Q: The target is a DUF4365 domain-containing protein from Methylobacteriaceae, with this sequence: MISENWSSVSPQQIGQIAEYIARIEFAKQGFSIYIPEVDDRGVDLLIHRDDTGYVKVQVKSLRGTGYVFMRKKHFKPAPDLALCLIVFSGPSFEMFFIPSTRWLTPCGVFRDNDYPEGISAPEYGINLSRKI

The starting antibody Fv is: VH: QVQLVQSGAEVKKPGSSVKVSCKASGYEFKDYFIHWVRQAPGQGLEWIGWILALINSAEYNEKFKGKATITADESTNTAYMELSSLRSEDTAVYYCARDDGNSGFAYWGQGTLVTVSS VL: DIQMTQSPSTLSASVGDRVTITCRSSQSIIDEYGNNLLEWYQQKPGKAPKLLIYKGSTLQSGVPARFSGSGSGTEFTLTISSLQPDDFATYYCFQDFGTDLTFGQGTKVEVK

Folding the sequences together gives this model.
Amino acid sequence: MISENWSSVSPQQIGQIAEYIARIEFAKQGFSIYIPEVDDRGVDLLIHRDDTGYVKVQVKSLRGTGYVFMRKKHFKPAPDLALCLIVFSGPSFEMFFIPSTRWLTPCGVFRDNDYPEGISAPEYGINLSRKI
Amino acid sequence: QVQLVQSGAEVKKPGSSVKVSCKASGYEFKDYFIHWVRQAPGQGLEWIGWILALINSAEYNEKFKGKATITADESTNTAYMELSSLRSEDTAVYYCARDDGNSGFAYWGQGTLVTVSS
Amino acid sequence: DIQMTQSPSTLSASVGDRVTITCRSSQSIIDEYGNNLLEWYQQKPGKAPKLLIYKGSTLQSGVPARFSGSGSGTEFTLTISSLQPDDFATYYCFQDFGTDLTFGQGTKVEVK
Repeated sequence: MISENWSSVSPQQIGQIAEYIARIEFAKQGFSIYIPEVDDRGVDLLIHRDDTGYVKVQVKSLRGTGYVFMRKKHFKPAPDLALCLIVFSGPSFEMFFIPSTRWLTPCGVFRDNDYPEGISAPEYGINLSRKI
Repeated sequence: QVQLVQSGAEVKKPGSSVKVSCKASGYEFKDYFIHWVRQAPGQGLEWIGWILALINSAEYNEKFKGKATITADESTNTAYMELSSLRSEDTAVYYCARDDGNSGFAYWGQGTLVTVSS
Repeated sequence: DIQMTQSPSTLSASVGDRVTITCRSSQSIIDEYGNNLLEWYQQKPGKAPKLLIYKGSTLQSGVPARFSGSGSGTEFTLTISSLQPDDFATYYCFQDFGTDLTFGQGTKVEVK
């Protein structure tokens, strides 16, 4: 039984929970799930099903609204790369599967930032907070 | 070309409800916030809330929680705002506006006059 | 809840005048990137508002260069360097920093 008290759960723990949620939800959909041995490329899992190719997945999470980003070094839009976004609302969550190809034509809440003045590393993002 | 086209003027009795529509065209509807703003006659602008259809999430001004319900229909690219338990002070022009979450409200609907009279 | 207070409420001016409108927020509205989350809107009777300035000082595309925004934190200014006949309107500031987004009460710029 899952506790509804999240006050003791750190941001790092929330991220771990989001990765477990993604694995469970993809498994429910019949995907084989492969976990990278080395976590240095930003890819959290690889999913495959007989009627699909292999898809690299980055998992990100939010509590409520906010800005989510992926560094361009590790997130290059391609048909075999997707973002899995877990949005928490108290103990509840929703999961969104977003192909990285959405950032080939960024608009609206989909952001493409190079930061030519060097204030931050280049990133792709999705703005769910109205602020940024 | 981005357009927001709102439903026509409404005359309502106190205690009833009204649902105003805002049909969007010329862009990917689900990727942008739609805000609702009202203006009572001779008065200033008042923010009601927003919806982002991409994640089916809406936020409300505290004043309008329990009063306003904002929804969206992706199949028709239309946002809706429903006001319940109408009172005469709800008489206003209601606007929808598009927001990309980075700049301001560059695109507005034409406004919908809602008149609440007994 | 963040209160936005504009001054003056009404301003009489002539074509060619330099016009200054101020907006004060009840708390700082600067984000973690240093952006002032303040916008300025122009509205004429019977029309929807028109965006002039966002992020405190960024001029919206298509807005004449005589409009400018300045200020930071809690105090902001909209300046019209040389008032034109088209500029007689009501102006609103707007903050998008808090969870409840709020407009100032407006400043009417009218013919002297």

A: All structures and binding effects described here are predicted by computation rather than measured.

Q: Numbering each chain sequentially, what comes of changing light aspartate 31 to asparagine?

A: Predicted binding is improved, and this design becomes the running best. In CDR-L1, the aspartate has no steady target contact, whereas the asparagine hydrogen bonds to the backbone of target Ile132. Its amide can donate a hydrogen bond, which may explain the gain, even though heavy His35 and Asp100 lose bonds to target Arg130 and Arg111, respectively.

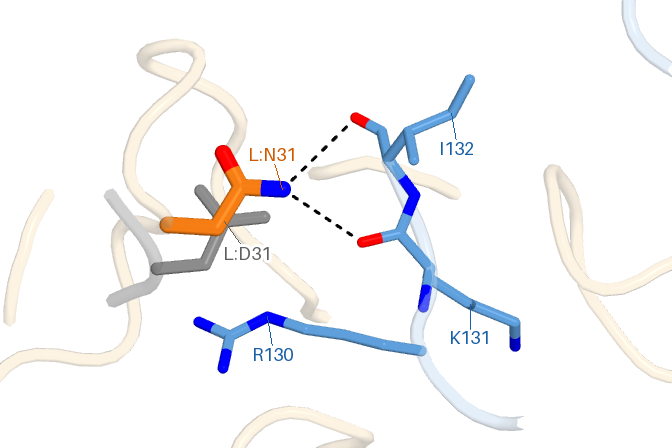
Light aspartate 31 (gray) to asparagine (orange), with target Arg130, Lys131 and Ile132 in blue. The close-ups each come from a single predicted structure, whose polar contacts are dashed; only those that persist from model to model count as bonds in the text.

Q: What about heavy leucine 52 to glycine, in CDR-H2?

A: The modelled interaction gets much weaker, so leucine stays. It rests against target Val109 and Leu128, and glycine has no side chain to cover that hydrophobic patch, a likely cause of the drop. Heavy Leu54 also loses contact with target Phe110.

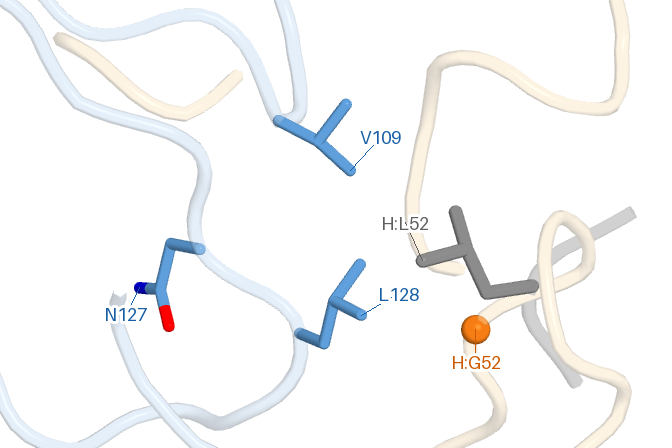
Heavy leucine 52 to glycine, with target Val109, Asn127 and Leu128.

Q: And heavy aspartate 100 to asparagine, in CDR-H3?

A: Predicted binding is essentially unchanged, and the running best stands. The aspartate only grazes target Gly108, Val109 and Arg111. Asparagine settles against Gly108, with no evident benefit.

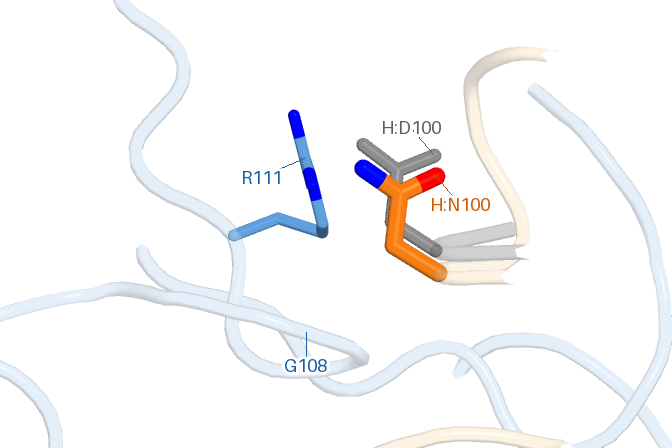
Heavy aspartate 100 to asparagine, with target Gly108 and Arg111.

Q: How does heavy leucine 54 to valine fare alongside heavy asparagine 102 to methionine?

A: This design is expected to be a far weaker binder and is dropped. In the running best, heavy Leu54 lies against target Phe110 and heavy Asn102 against target Arg111. The new design cannot be placed reliably on the target, so contacts cannot explain the loss or assign it to either replacement.

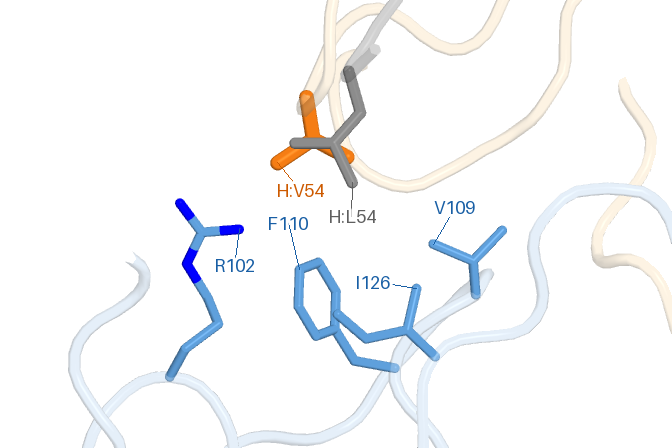
Heavy leucine 54 to valine, with target Arg102, Val109, Phe110 and Ile126.

Q: What of heavy aspartate 31 to alanine with light aspartate 96 to histidine?

A: Together they are predicted to stabilize the complex, and both carry forward. In CDR-H1, alanine keeps the backbone hydrogen bond to target Val109 and the contact with target Phe110. It gives up a salt bridge to target Arg102, but heavy Glu28 forms one instead, and heavy Lys30 no longer sits near that like charge.

In CDR-L3, the aspartate's salt bridge to target Lys131 gives way to histidine packing against and hydrogen bonding with target Arg130. Light Asn31 loses its bond to target Ile132. Either replacement, or both, could account for the gain.

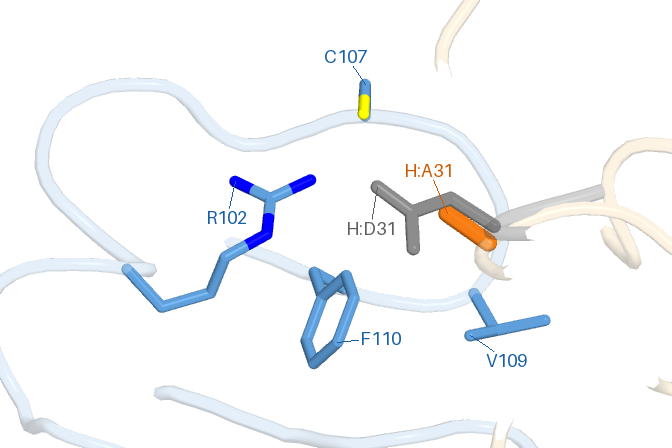
Heavy aspartate 31 to alanine, with target Arg102, Val109 and Phe110.

Q: And heavy glycine 101 to aspartate with light leucine 101 to aspartate?

A: The modelled interaction gets stronger, making this the running best. Heavy Asp101 trades glycine's backbone hydrogen bond to target Asn127 for a salt bridge with target Arg111. Light Asp101, in CDR-L3, pairs with target Arg130, where leucine makes no lasting contact. Heavy Trp50 and Asn102 also come against Arg130, while light Glu39 loses its salt bridge to it. Matching acids to arginines plausibly helps, though the two contributions cannot be separated.

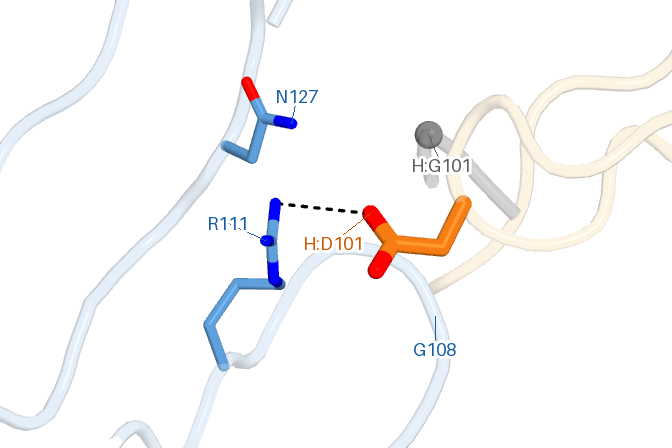
Heavy glycine 101 to aspartate, with target Gly108, Arg111 and Asn127.

Q: What happens with heavy isoleucine 55 to leucine plus heavy aspartate 101 to tryptophan?

A: Predicted binding is reduced, and neither is kept. Leucine touches target Phe96 and Leu128, as isoleucine does. Tryptophan lies against target Arg111 and Asn127 but cannot form the salt bridge, and heavy Asn102 lets go of target Ser129 and Arg130. Those losses may contribute, but so may the leucine's different shape.

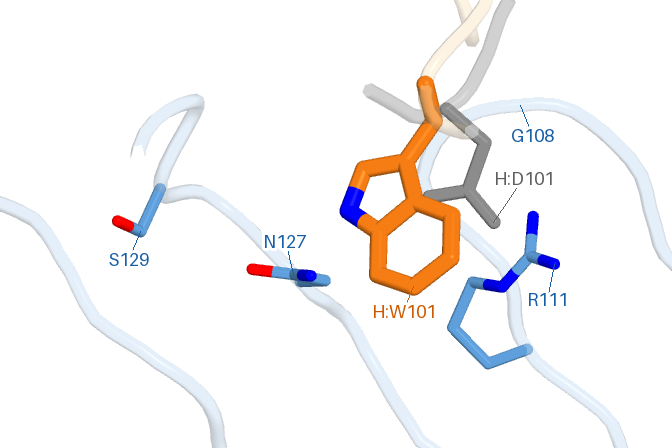
Heavy aspartate 101 to tryptophan, with target Arg111, Asn127 and Ser129.

Q: How about light glycine 98 to alanine, in CDR-L3?

A: The modelled interaction stays about the same, so glycine remains. It only brushes target Lys131, and the added methyl group finds no steady partner.

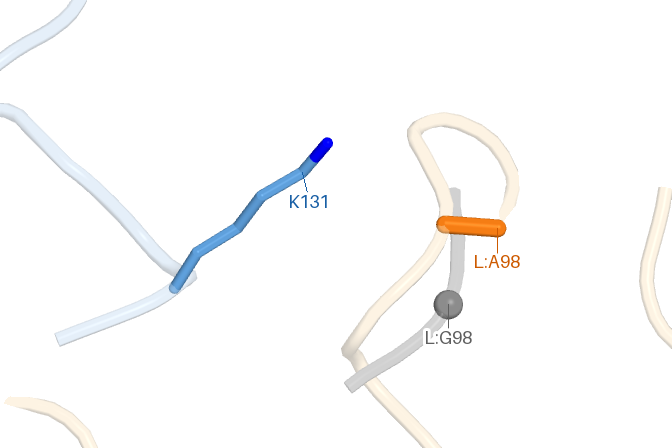
Light glycine 98 to alanine, with target Lys131.

Q: And next door, light phenylalanine 97 to tyrosine?

A: This is predicted to leave the complex about as stable, and is not adopted. Both residues hydrogen bond to target Lys131 through their own backbone, so the extra hydroxyl probably has little to do.

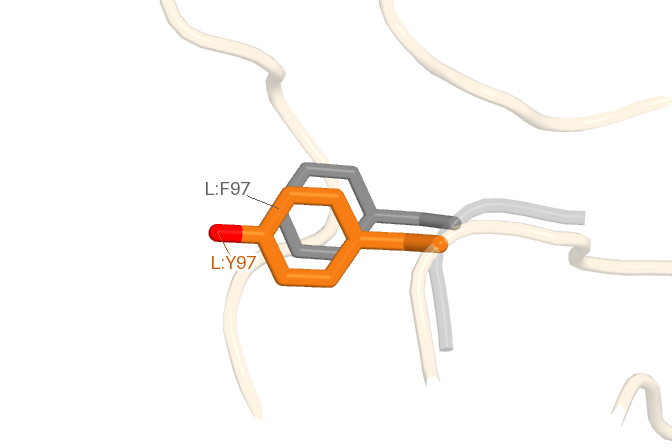
Light phenylalanine 97 to tyrosine, with no target residue close enough to draw.

Q: What does light aspartate 101 to arginine do?

A: It is predicted to destabilize the complex greatly, so aspartate stays. The salt bridge with target Arg130 becomes a meeting of positive charges, and heavy His35 loses its hold on that same target residue. Repulsion, perhaps with added bulk, is the likely reason.

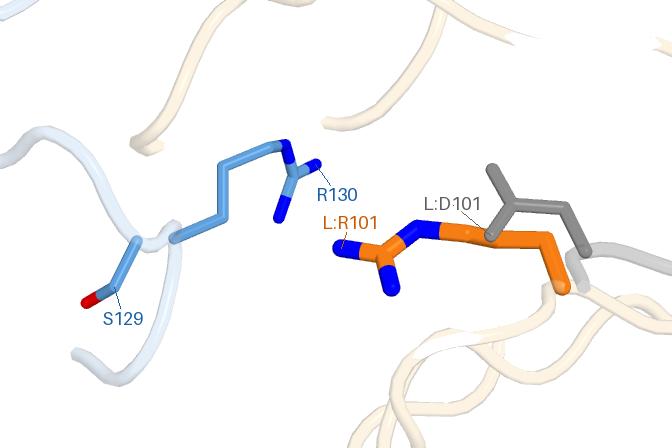
Light aspartate 101 to arginine, with target Ser129 and Arg130.

Q: What does heavy lysine 30 to aspartate do?

A: This design is expected to be a stronger binder and becomes the running best. The lysine, in CDR-H1, has no steady target contact, whereas aspartate forms a salt bridge with target Arg102. No other contacts change, which points to charge pairing as the source of the gain.

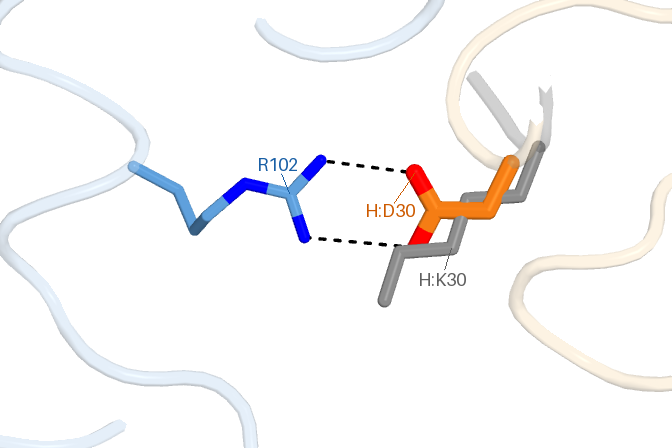
Heavy lysine 30 to aspartate, with target Arg102.

Q: How does light tyrosine 33 to arginine fare, in CDR-L1?

A: Predicted binding is about unchanged, and tyrosine stays. Both side chains lean on target Ile132, suggesting that arginine's long stem can stand in for the ring.

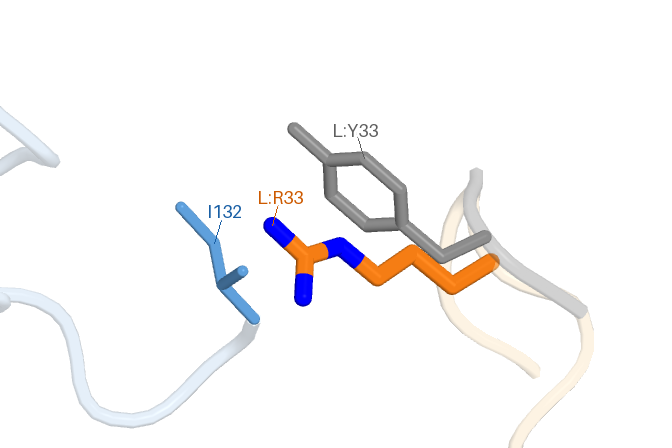
Light tyrosine 33 to arginine, with target Ile132.

Q: And light phenylalanine 97 to tyrosine again, now with heavy Asp30 present?

A: Once more the modelled interaction holds about level, and phenylalanine remains. The backbone hydrogen bond to target Lys131 persists with either ring.

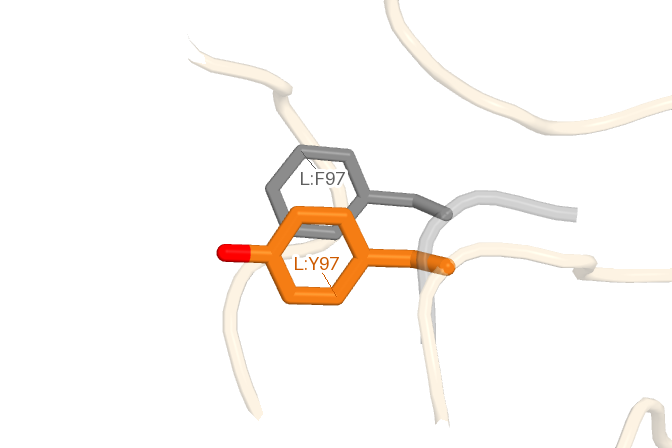
Light phenylalanine 97 to tyrosine, with no target residue near enough to show.

Q: What about heavy histidine 35 to tryptophan, in CDR-H1?

A: It is expected to bind about equally well, and histidine is retained. Tryptophan still touches target Arg130 but loses the hydrogen bond. Heavy Asp101 loses its salt bridge to target Arg111, and heavy Asn102 its contacts with target Ser129 and Arg130. New hydrogen bonds may compensate, linking heavy Asp101 to target Gly108 and light His96 and Gly98 to target Lys131.

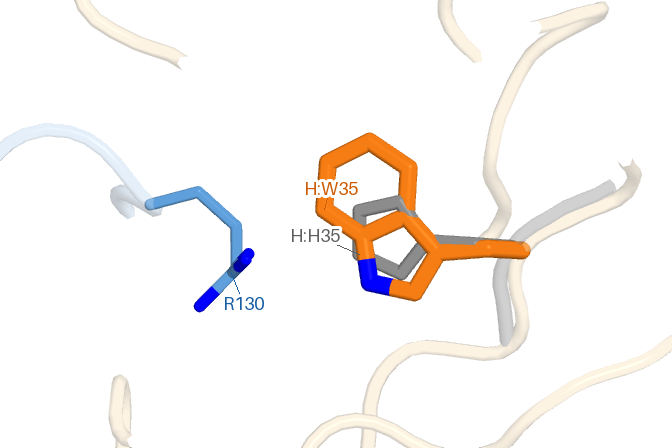
Heavy histidine 35 to tryptophan, with target Arg130.

Q: What comes of heavy leucine 52 to phenylalanine with heavy asparagine 102 to alanine?

A: Predicted binding is sharply reduced, and both are discarded. Phenylalanine keeps leucine's contact with target Val109 and also reaches target Leu128. Alanine still meets target Arg130 but lacks asparagine's hydrogen bonds to the backbone of target Ser129 and Ile132. The missing amide or the bulkier ring could be responsible; this design isolates neither.

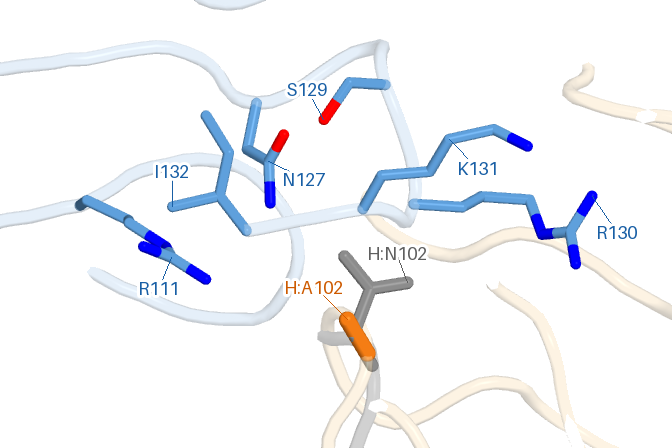
Heavy asparagine 102 to alanine, with target Ser129, Arg130 and Ile132.

Q: And heavy glutamate 28 to threonine, in CDR-H1?

A: The modelled interaction hardly changes, so glutamate stays. It forms a salt bridge with target Arg102 and rests on target Cys107, while threonine only skims them. Heavy Asp30 also pairs with that arginine, which may make the glutamate dispensable.

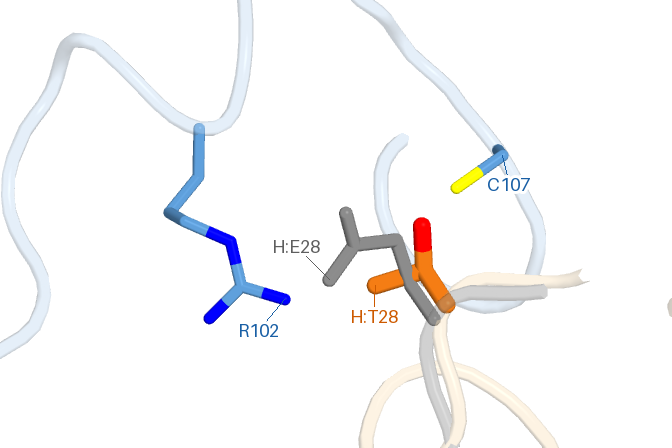
Heavy glutamate 28 to threonine, with target Arg102 and Cys107.

Q: Which design is best overall?

A: The one carrying heavy Asp30, Ala31 and Asp101 with light Asn31, His96 and Asp101. It is expected to be a far stronger binder than the start, and its interface is modelled with confidence. Its sequence is: VH: QVQLVQSGAEVKKPGSSVKVSCKASGYEFDAYFIHWVRQAPGQGLEWIGWILALINSAEYNEKFKGKATITADESTNTAYMELSSLRSEDTAVYYCARDDDNSGFAYWGQGTLVTVSS VL: DIQMTQSPSTLSASVGDRVTITCRSSQSIINEYGNNLLEWYQQKPGKAPKLLIYKGSTLQSGVPARFSGSGSGTEFTLTISSLQPDDFATYYCFQHFGTDDTFGQGTKVEVK

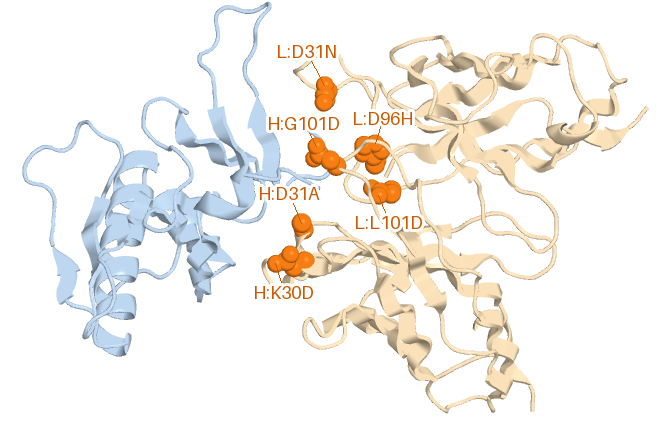
The whole final complex, with the target pale blue, the binder pale orange and side chains that differ from the start as orange spheres.

Q: What does this target want from a binder?

A: The predictions favor acids facing its arginines: heavy Asp30 at target Arg102, heavy Asp99 and light Asp101 at target Arg130 and, less certainly, heavy Asp101 at target Arg111. Heavy Phe33, His35 and Trp50 surround Arg130 with rings.

They also favor hydrophobic cover over target Phe96, Val109, Phe110 and Leu128, supplied by heavy Leu52, Leu54 and Ile55. Polar side chains at light Asn31, light His96 and heavy Asn102 hydrogen bond to the target backbone from Ser129 to Ile132, though of these only light Asn31 is assessed alone.

The clearest things to avoid are arginine at light 101 and removing the side chain at heavy 52. Replacing heavy Asn102 together with heavy Leu52 or Leu54 also greatly reduces predicted binding, and heavy Leu55 with Trp101 reduces it too. The single replacements at heavy 28, 35 and 100 and light 33, 97 and 98 make little predicted difference.